# Nanobody recognition of a DUF6314 protein from Cryptosporangium

The site on this target, a DUF6314 domain-containing protein from Cryptosporangium, consists mostly of β-strands on which charged and nonpolar side chains mingle. A binder must bury greasy surface there while compensating any polar groups it strips of water.

The binder is a 116-residue nanobody (VHH). Every structure and binding outcome here is a computed prediction, not a measurement. Each trial changes the best design so far, called the reference. Numbering is sequential along each chain and follows no antibody scheme.

Target: MNPYDLVGEWELARRVVDQATGVHGRVSGDLRVSAETEGLVFAESGVLLWEGHRLPVSRVSRLRSVDGEWWMLFEDGRPFHPWRPGVPVVHPCGADTYDGLVDVDQDGRRMRTLWDVHGPAKSQRLITRFTRRGGFRQIG

Starting binder: EVQLVESGGGLVQPGRSLTLSCAASGSTSWFYSRGWYRQAPGKQRELVAAISGDKTDYADSVKGRFTISRDNAKNSIYLQMNSLRPEDTALYYCAAIIAAGMISYWGQGTQVTVSS

Modelled complex:
């Protein structure tokens, strides 16, 4: 799948599970994927419901080709992970480790990510589903 | 590693204003959301204001009086507190959520006391 095929508007639904406490959170929101000169911009925005709080949340990431391989980067350009749908990836972050998996359906209409975050003070699982918005579904 | 340091608390008279600051050390590119919480003696900690990107949200009790803002160049968020009331007296905490998870970092808190 060509990463540029991901351009568009997506519905975002995420579950966050703190495995140490059993506390759950949910994010409902949007992902906008747009093209720019050197790759793609992934702009998430939404609301996190957690422990009775409603928190606005957002993140910008960039998908860029680096030496013939696609990489997801943080907004400031530092590397997050290689873009390898179906293949496990790892991102170390200070004392924490993020183990991730990205899955993109063949027709490019659904994406899923799984992140397991492990560190001295945290153990969390994040499961995210993205579904194309502005689809050709009939109202009904 | 991220550390959050609050400042700007103090003793003020009712009706006056204060600005709280929260500076982050380390990388903030990971932040999903940032906010201010407060805890009055004998009460549970409550959300005061949150910010992510251009979006903000406020507790009903402070809406119209408090304003959260950010300055990315200084890795900081601020809470402008106007028309302060005695019931705003609390320990105010800065918090950050990283990677769409739970609140990942807390500051140590800065005391605000509104009293004649």
């Amino acid at each position: 799948m060509n990463p540029y095929d991901l351009v568009g508007e997506w519905e975002l639904a995420r579950r966050v599970v703190d495995q140490a406490t059993g506390v759950h959170g949910r994010v409902s929101g949007d992902l906008r994927v747009s093209a720019e000169t050197e790759g793609l911009v992934f702009a998430e925005s939404g609301v996190l419901l957690w422990e009775g709080h409603r928190l606005p949340v957002s993140r910008v990431s960039r998908l860029r080709s680096v030496d013939g391989e696609w990489w997801m980067l943080f907004e400031d350009g530092r590397p997050f992970h290689p873009w390898r749908p179906g293949v496990p990836v790892v991102h170390p972050c200070g004392a924490d480790t993020y183990d991730g998996l990205v899955d993109v359906d063949q027709d490019g209409r659904r994406m899923r990510t799984l992140w397991d975050v492990h560190g001295p003070a945290k153990s969390q699982r994040l499961i995210t589903r993205f579904t194309r918005r502005g689809g050709f579904r009939q109202i009904g | 590693e991220v550390q959050l340091v609050e400042s700007g608390g103090g003793l003020v008279q009712p009706g006056r204003s204060l600005t709280l600051s929260c500076a982050a050390s380390g990388s903030t590119s990971w932040f999903y959301s940032r906010g201010w919480y407060r805890q009055a003696p004998g009460k549970q900690r409550e959300l005061v204001a949150a910010i992510s990107g251009d979006k903000t949200d406020y507790a009903d009790s402070v809406k119209g009086r408090f304003t959260i803002s950010r300055d990315n160049a200084k890795n900081s968020i601020y809470l402008q507190m106007n028309s302060l009331r005695p019931e705003d007296t609390a320990l105010y905490y800065c918090a950050a959520i990283i990677a769409a998870g739970m609140i990942s970092y807390w500051g140590q808190g800065t005391q605000v006391t509104v009293s004649s």

## CDR2 and CDR1

Trial 1 makes Ile51→Met + Ser52→Trp + Lys55→Gln in CDR2 of the starting binder, which cannot be placed reliably on the target. The variant is predicted to be a weaker binder than the reference and is dropped. Its position is also uncertain, so contacts offer no explanation.

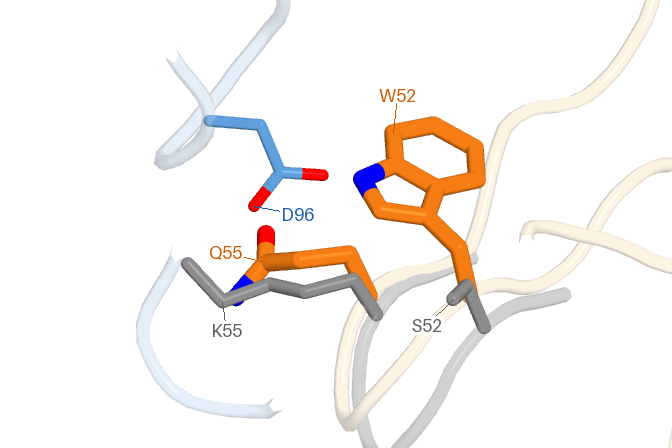
Ser52→Trp and Lys55→Gln with target Asp96, showing old side chains in gray, new ones in orange and target residues in blue. Each close-up shows one of several predicted models, with close polar atoms joined by dashes; the text goes by what most predictions agree on, which may be fewer bonds.

Trial 2 makes Ser29→Trp in CDR1, again with no dependable contacts beforehand. The variant gains a great deal of predicted affinity and becomes the reference. The binder now adopts a defined pose, with Trp29 against target Phe74, Asp76 and Arg78. A broad indole suits aromatic and arginine neighbors, and probably anchors this otherwise unsettled design.

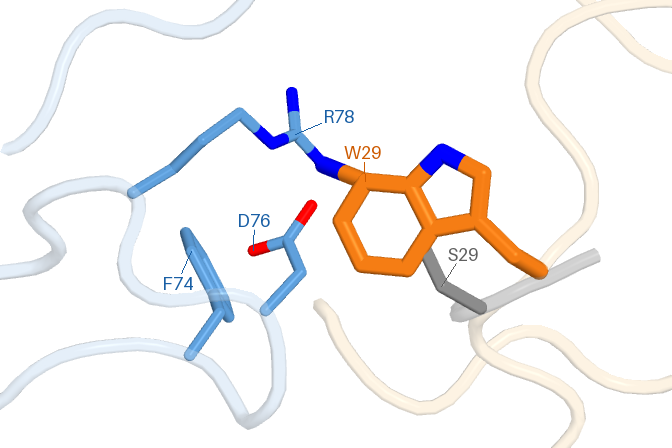
Ser29→Trp with target Phe74, Asp76 and Arg78.

## Along the target strand from Leu55 to Arg59

Trial 3 makes Ile97→Thr in CDR3, where the isoleucine only grazes target Leu48 and Leu55. When threonine is introduced, the modeled complex is far weaker, so Ile97 stays. The variant has no reliable pose. Such light contacts hardly explain the loss, and the nonpolar side chain may instead support the shape of CDR3.

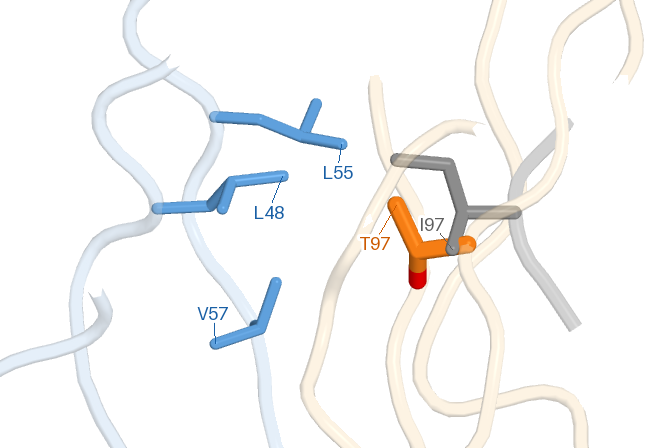
Ile97→Thr with target Leu48, Leu55 and Val57.

Trial 4 assesses Lys55→Met in CDR2, replacing a lysine that brushes target Ser45 and Pro56. The binder is predicted to perform like the reference, which is retained. Methionine rests on target Pro56, but neither that packing nor the lost charge seems to count for much.

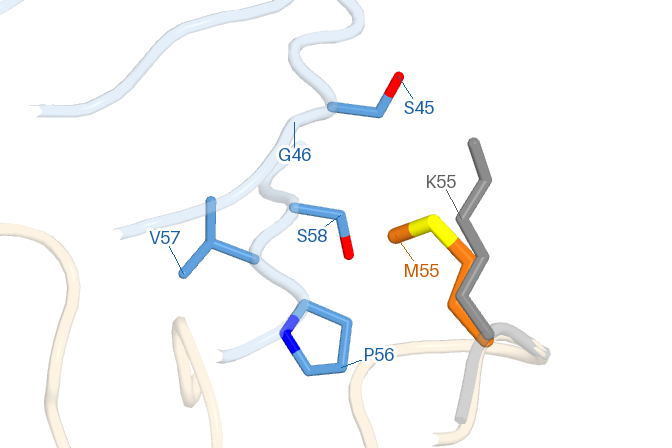
Lys55→Met with target Ser45, Pro56, Val57 and Ser58.

Trial 5 makes Ala99→Gly in CDR3. The alanine touches target Arg59 and hydrogen-bonds to it through the binder's backbone. With glycine present, the grip on the target is expected to hold, and the reference stands. The hydrogen bond survives without the packing, suggesting that the methyl group adds little.

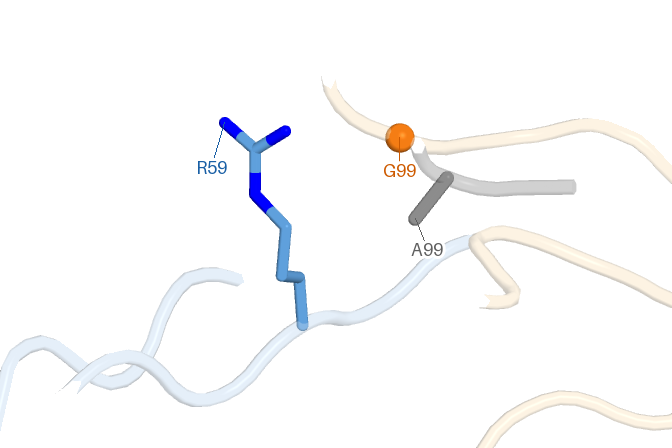
Ala99→Gly with target Arg59.

## CDR3 and the target's strand surface

Trial 6 makes Ile103→Leu, at a CDR3 residue lying against target Lys122. After the change, the binder is predicted to bind more loosely, and Ile103 stays. Leucine still meets Lys122, while binder Trp30, Asp57 and Ala100 pick up target Cys93, Pro56 and Phe80, respectively. These contacts do not account for the decline.

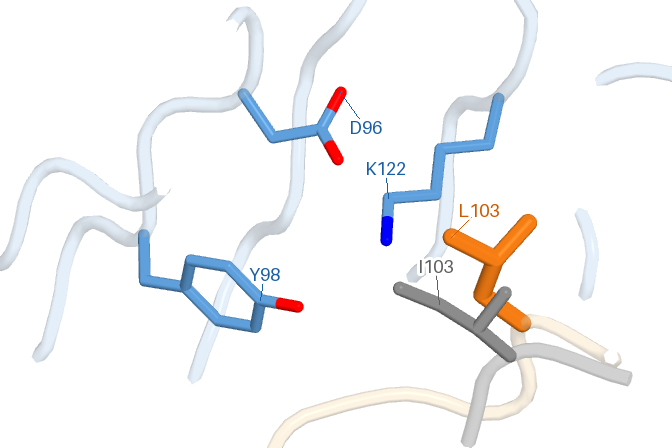
Ile103→Leu with target Asp96, Tyr98 and Lys122.

Trial 7 makes Ala99→Phe, replacing the alanine that contacts target Arg59. The variant is predicted to be a stronger binder and becomes the reference. Phe99 keeps the backbone bond and packing with Arg59 and also reaches target Phe80, Tyr98, Trp115 and Leu126. Its ring probably fills an aromatic-rich hollow beyond the reach of alanine or glycine.

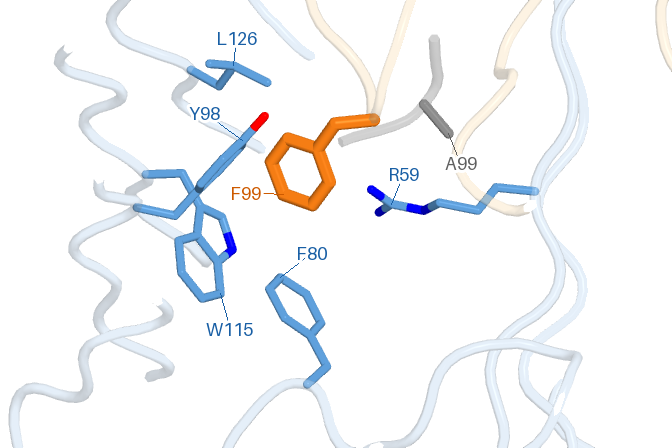
Ala99→Phe with target Arg59, Phe80, Tyr98, Trp115 and Leu126.

## The CDR1 and CDR2 contact patches

Trial 8 makes Trp29→Ser, removing the indole from target Phe74, Asp76 and Arg78. The variant loses predicted affinity, so Trp29 is kept. Serine touches Asp76 and hydrogen-bonds to Arg78, but the Phe74 contact disappears, and binder Met102 leaves target Val23. In this background, an exposed hydrogen bond apparently cannot make up for a larger nonpolar side chain.

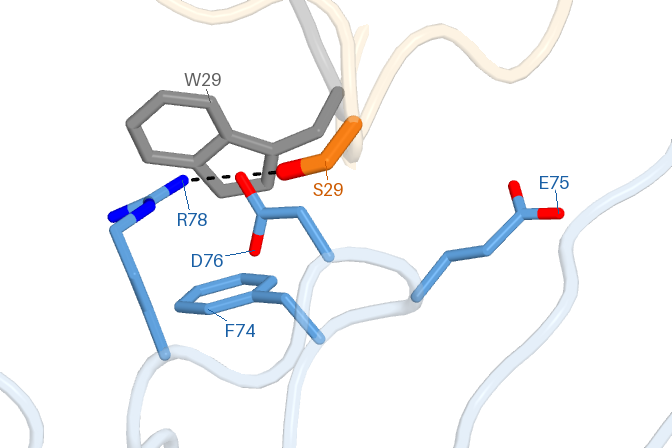
Trp29→Ser with target Phe74, Glu75, Asp76 and Arg78.

Trial 9 makes Ser52→Ala in CDR2. The serine lies against target Pro56 and Val57 and hydrogen-bonds to the backbone and side chain of target Ser58. When alanine is introduced, the modeled complex is tighter, and the change is carried forward. Ala52 fits against the same stretch without those bonds, while binder Asp57 gains target Pro56 and binder Ile103 gains target Leu55. The hydroxyl may have cost more to dehydrate than its bonds repaid.

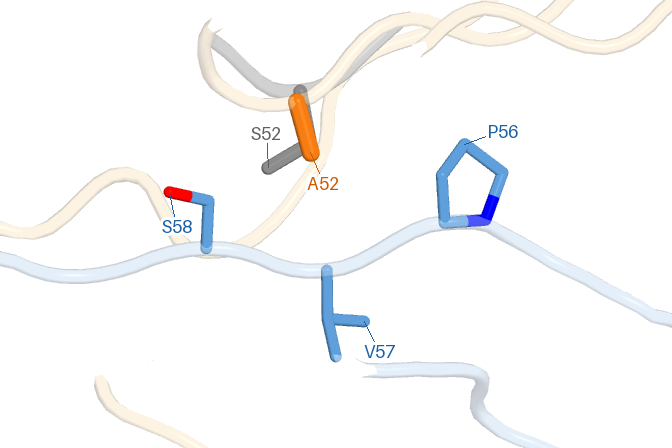
Ser52→Ala with target Pro56, Val57 and Ser58.

## Side-chain fit across the CDRs

Trial 10 assesses Ser33→Met + Gly53→His + Gly101→Phe, one change in each CDR. Ser33 bonds to the backbone of target Pro56 and touches target Val57. Gly53 skims target Ser58, and Gly101 skims target Val16, Leu48, Gln124 and Leu126. The binder is predicted to underperform the reference by a wide margin and is set aside. No credible pose remains. Crowding is a plausible cause, since every replacement is larger, but no single change can be blamed.

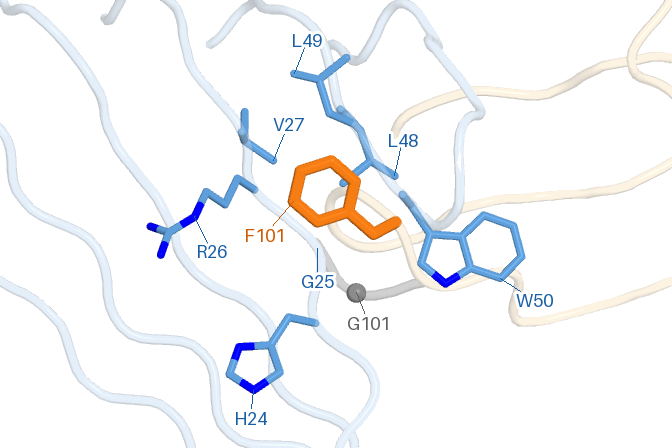
Gly101→Phe overlaid on the reference pose, with target His24, Val27, Leu48 and Trp50.

Trial 11 makes Phe99→Leu, at the ring seated among target Arg59, Phe80, Tyr98, Trp115 and Leu126. With leucine present, the binder's hold is expected to loosen, and Phe99 stays. Leucine retains only Tyr98, and the backbone bond to Arg59 is gone. The hollow seems to need the reach and flat face of a ring as well as hydrophobicity.

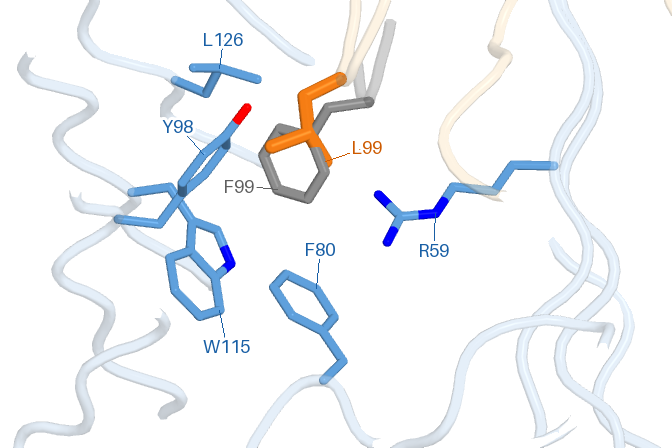
Phe99→Leu with target Arg59, Phe80, Tyr98, Trp115 and Leu126.

Trial 12 makes Ile103→Met, where the isoleucine now sits against target Trp50 and Leu55. After the change, the binder is predicted to bind as before, and the reference is kept. Methionine touches Leu55 alone, while binder Trp29 loses target Asp76 and binder Ser33 loses target Val57. Its flexibility may let it fit where leucine fared worse, although those trials use different references.

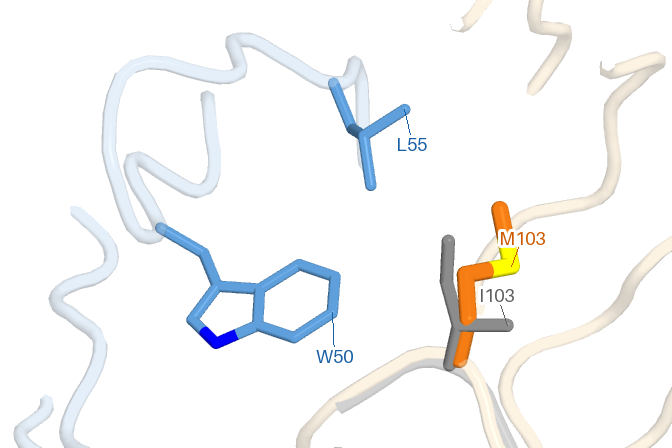
Ile103→Met with target Trp50 and Leu55.

## The aromatic residues of CDR1

Trial 13 makes Tyr32→Asn + Gly101→Arg + Tyr105→Asp. Tyr32 hydrogen-bonds to target Arg14 and Glu44, lies against target Glu44, Val57, Ser58 and Arg59, and pairs backbone to backbone with Ser58. In CDR3, Gly101 has its glancing contacts and Tyr105 just reaches target Lys122. The variant is predicted to be a far weaker binder and is dropped. It cannot be placed with confidence. Loss of the tyrosine network or poorly accommodated new charges could be responsible, and the trial does not separate them.

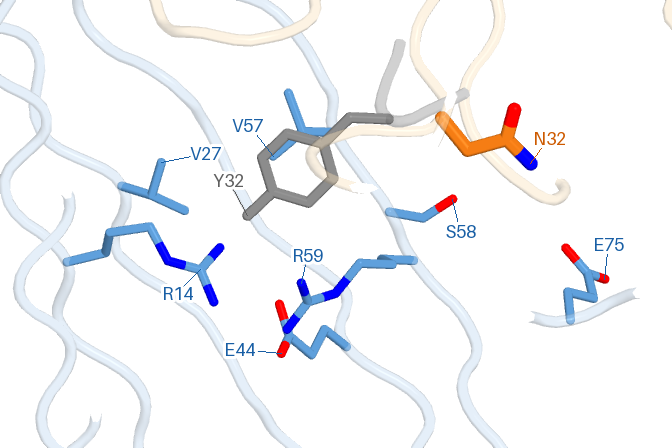
Tyr32→Asn with target Arg14, Glu44, Val57, Ser58 and Arg59.

Trial 14 makes Trp29→Phe, shrinking the ring that covers target Phe74, Asp76 and Arg78. The variant keeps its predicted affinity, and the reference is unchanged. Phe29 makes no lasting contact, and binder Trp30 trades target His91 and Tyr98 for Arg59. The indole's particular contacts thus appear dispensable by now, though the contacts do not explain why phenylalanine serves where serine falls short.

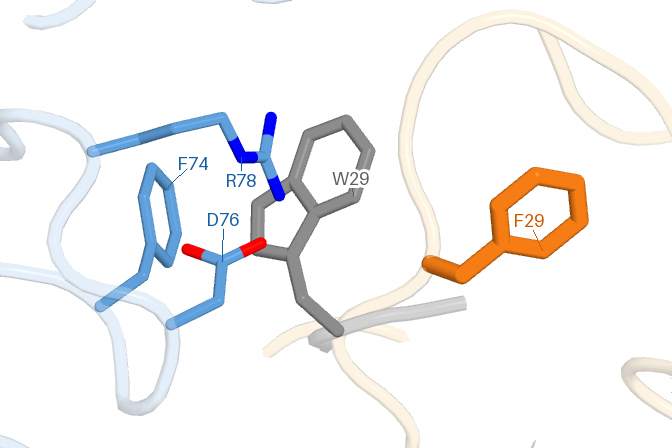
Trp29→Phe with target Phe74, Asp76 and Arg78.

Trial 15 makes Tyr32→Met alone, at the residue linking target Arg14 and Glu44 to the strand around target Ser58. When methionine is introduced, the modeled complex is weaker, so Tyr32 stays. Met32 keeps the backbone pairing and touches target Val57 and Arg59, but the bonds to Arg14 and Glu44 vanish. Binder Phe99 also loses its bond to Arg59, and binder Met102 leaves target His24. Tyrosine's advantage probably lies in delivering a hydroxyl to the charged pair.

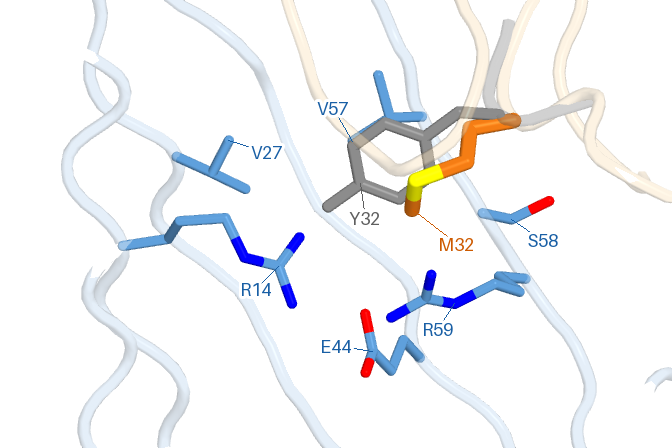
Tyr32→Met with target Arg14, Glu44, Val57, Ser58 and Arg59.

## The CDR1 edge and the tip of CDR3

Trial 16 assesses Trp30→Ser + Phe99→Ser + Met102→Gln. Trp30 contacts target Phe74, Phe80, His91 and Tyr98, Phe99 occupies its hollow, and Met102 spans target Val16, Asp18, Val23, His24 and Trp50. The binder is predicted to underperform the reference and is not kept. Both serines make only faint contact, and Gln102 retains just Trp50. Binder Lys55 gains a bond to target Ser45, but binder Ser33, Ala100 and Ile103 lose packing. Emptying the hollow is a plausible contributor, though it is not isolated here.

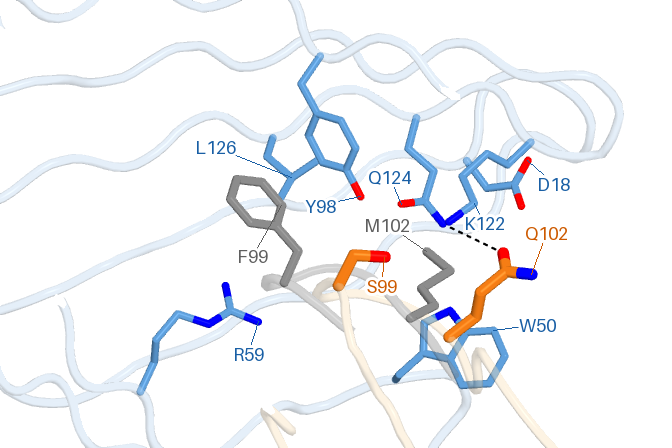
Met102→Gln and Phe99→Ser with target Asp18, Trp50, Arg59, Tyr98 and Gln124.

Trial 17 makes Trp29→Val + Trp30→Ser + Met102→Gly. The tryptophans cover the region around target Phe74, and the methionine lies across the patch that includes target Val16 and Trp50. Provided all three changes are present, the binder's hold is expected to tighten, and this variant becomes the reference.

Val29 merely brushes target Arg78 and Ser30 has no persistent partner, but the backbones of binder Gly102 and Ala100 now hydrogen-bond to target Gln124 and Arg14, respectively. Framework Leu47 also meets target His53. Meanwhile binder Phe99 loses its bond to target Arg59, Ala100 its packing with target Arg14, and Ile103 its contact with target Leu55. Smaller side chains may let CDR3 reseat, with credit belonging to the set as a whole.

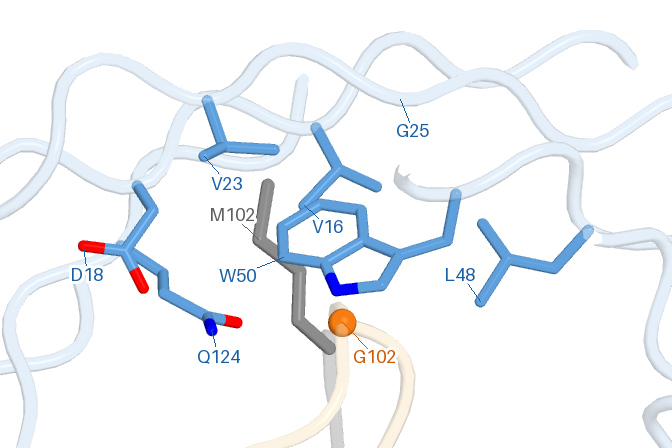
Met102→Gly with target Val16, Asp18, Val23, Trp50 and Gln124.

Trial 18 makes Ala100→Asp, at the CDR3 residue whose backbone bonds to target Arg14. After the change, the binder is predicted to bind more loosely, and Ala100 stays. Aspartate lies against target Leu126 with no salt bridge to Arg14. The backbone bond is lost, as is the one from binder Gly102 to target Gln124. A carboxylate beside a nonpolar residue probably displaces the loop.

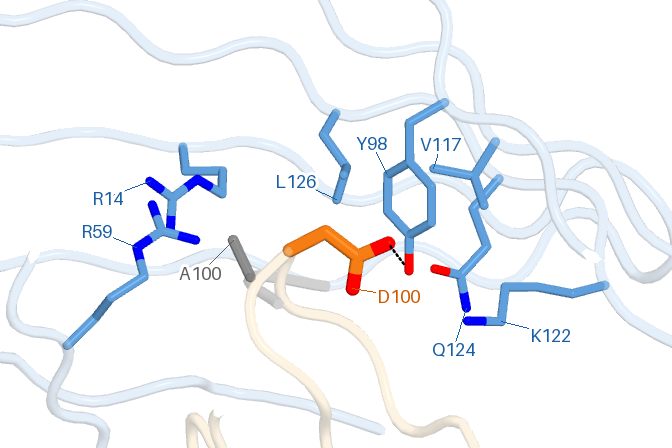
Ala100→Asp with target Arg14, Arg59, Gln124 and Leu126.

## The whole interface

The best design overall is that of trial 17, which has a confidently modeled interface and is predicted to bind far better than the start. Its net changes are Ser29→Val + Trp30→Ser + Ser52→Ala + Ala99→Phe + Met102→Gly.

Final binder: EVQLVESGGGLVQPGRSLTLSCAASGSTVSFYSRGWYRQAPGKQRELVAAIAGDKTDYADSVKGRFTISRDNAKNSIYLQMNSLRPEDTALYYCAAIIFAGGISYWGQGTQVTVSS

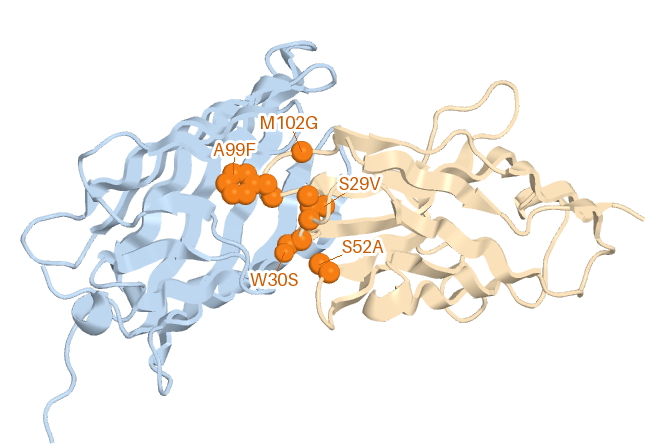
The final complex, with the target in pale blue, the binder in pale orange and side chains that differ from the start as orange spheres.

The predictions favor aromatic anchors at binder positions 32 and 99. Tyrosine at 32 bonds to target Arg14 and Glu44, while phenylalanine at 99 sits among target Arg59, Phe80, Tyr98, Trp115, Val117 and Leu126. Small binder residues, Ser33, Ala50 and Ala52, line the target strand from Leu55 to Ser58, with alanine preferred to serine at 52. Framework Tyr37 and Leu47 meet target His53.

In CDR3, the favored design has a compact Ala100, Gly101 and Gly102 segment whose backbone bonds to target Arg14 and Gln124. Binder Ser104 also bonds to Gln124, and binder Ile103 rests on target Trp50. Tryptophan at binder position 29 helps earlier designs, but it and Trp30 can be replaced when Gly102 comes with them.

The predictions argue against threonine at binder position 97, leucine at 99 or 103, aspartate at 100, loss of Tyr32, and enlarging 33, 53 and 101 together. They reward well-placed rings and a close backbone approach more consistently than added contact alone.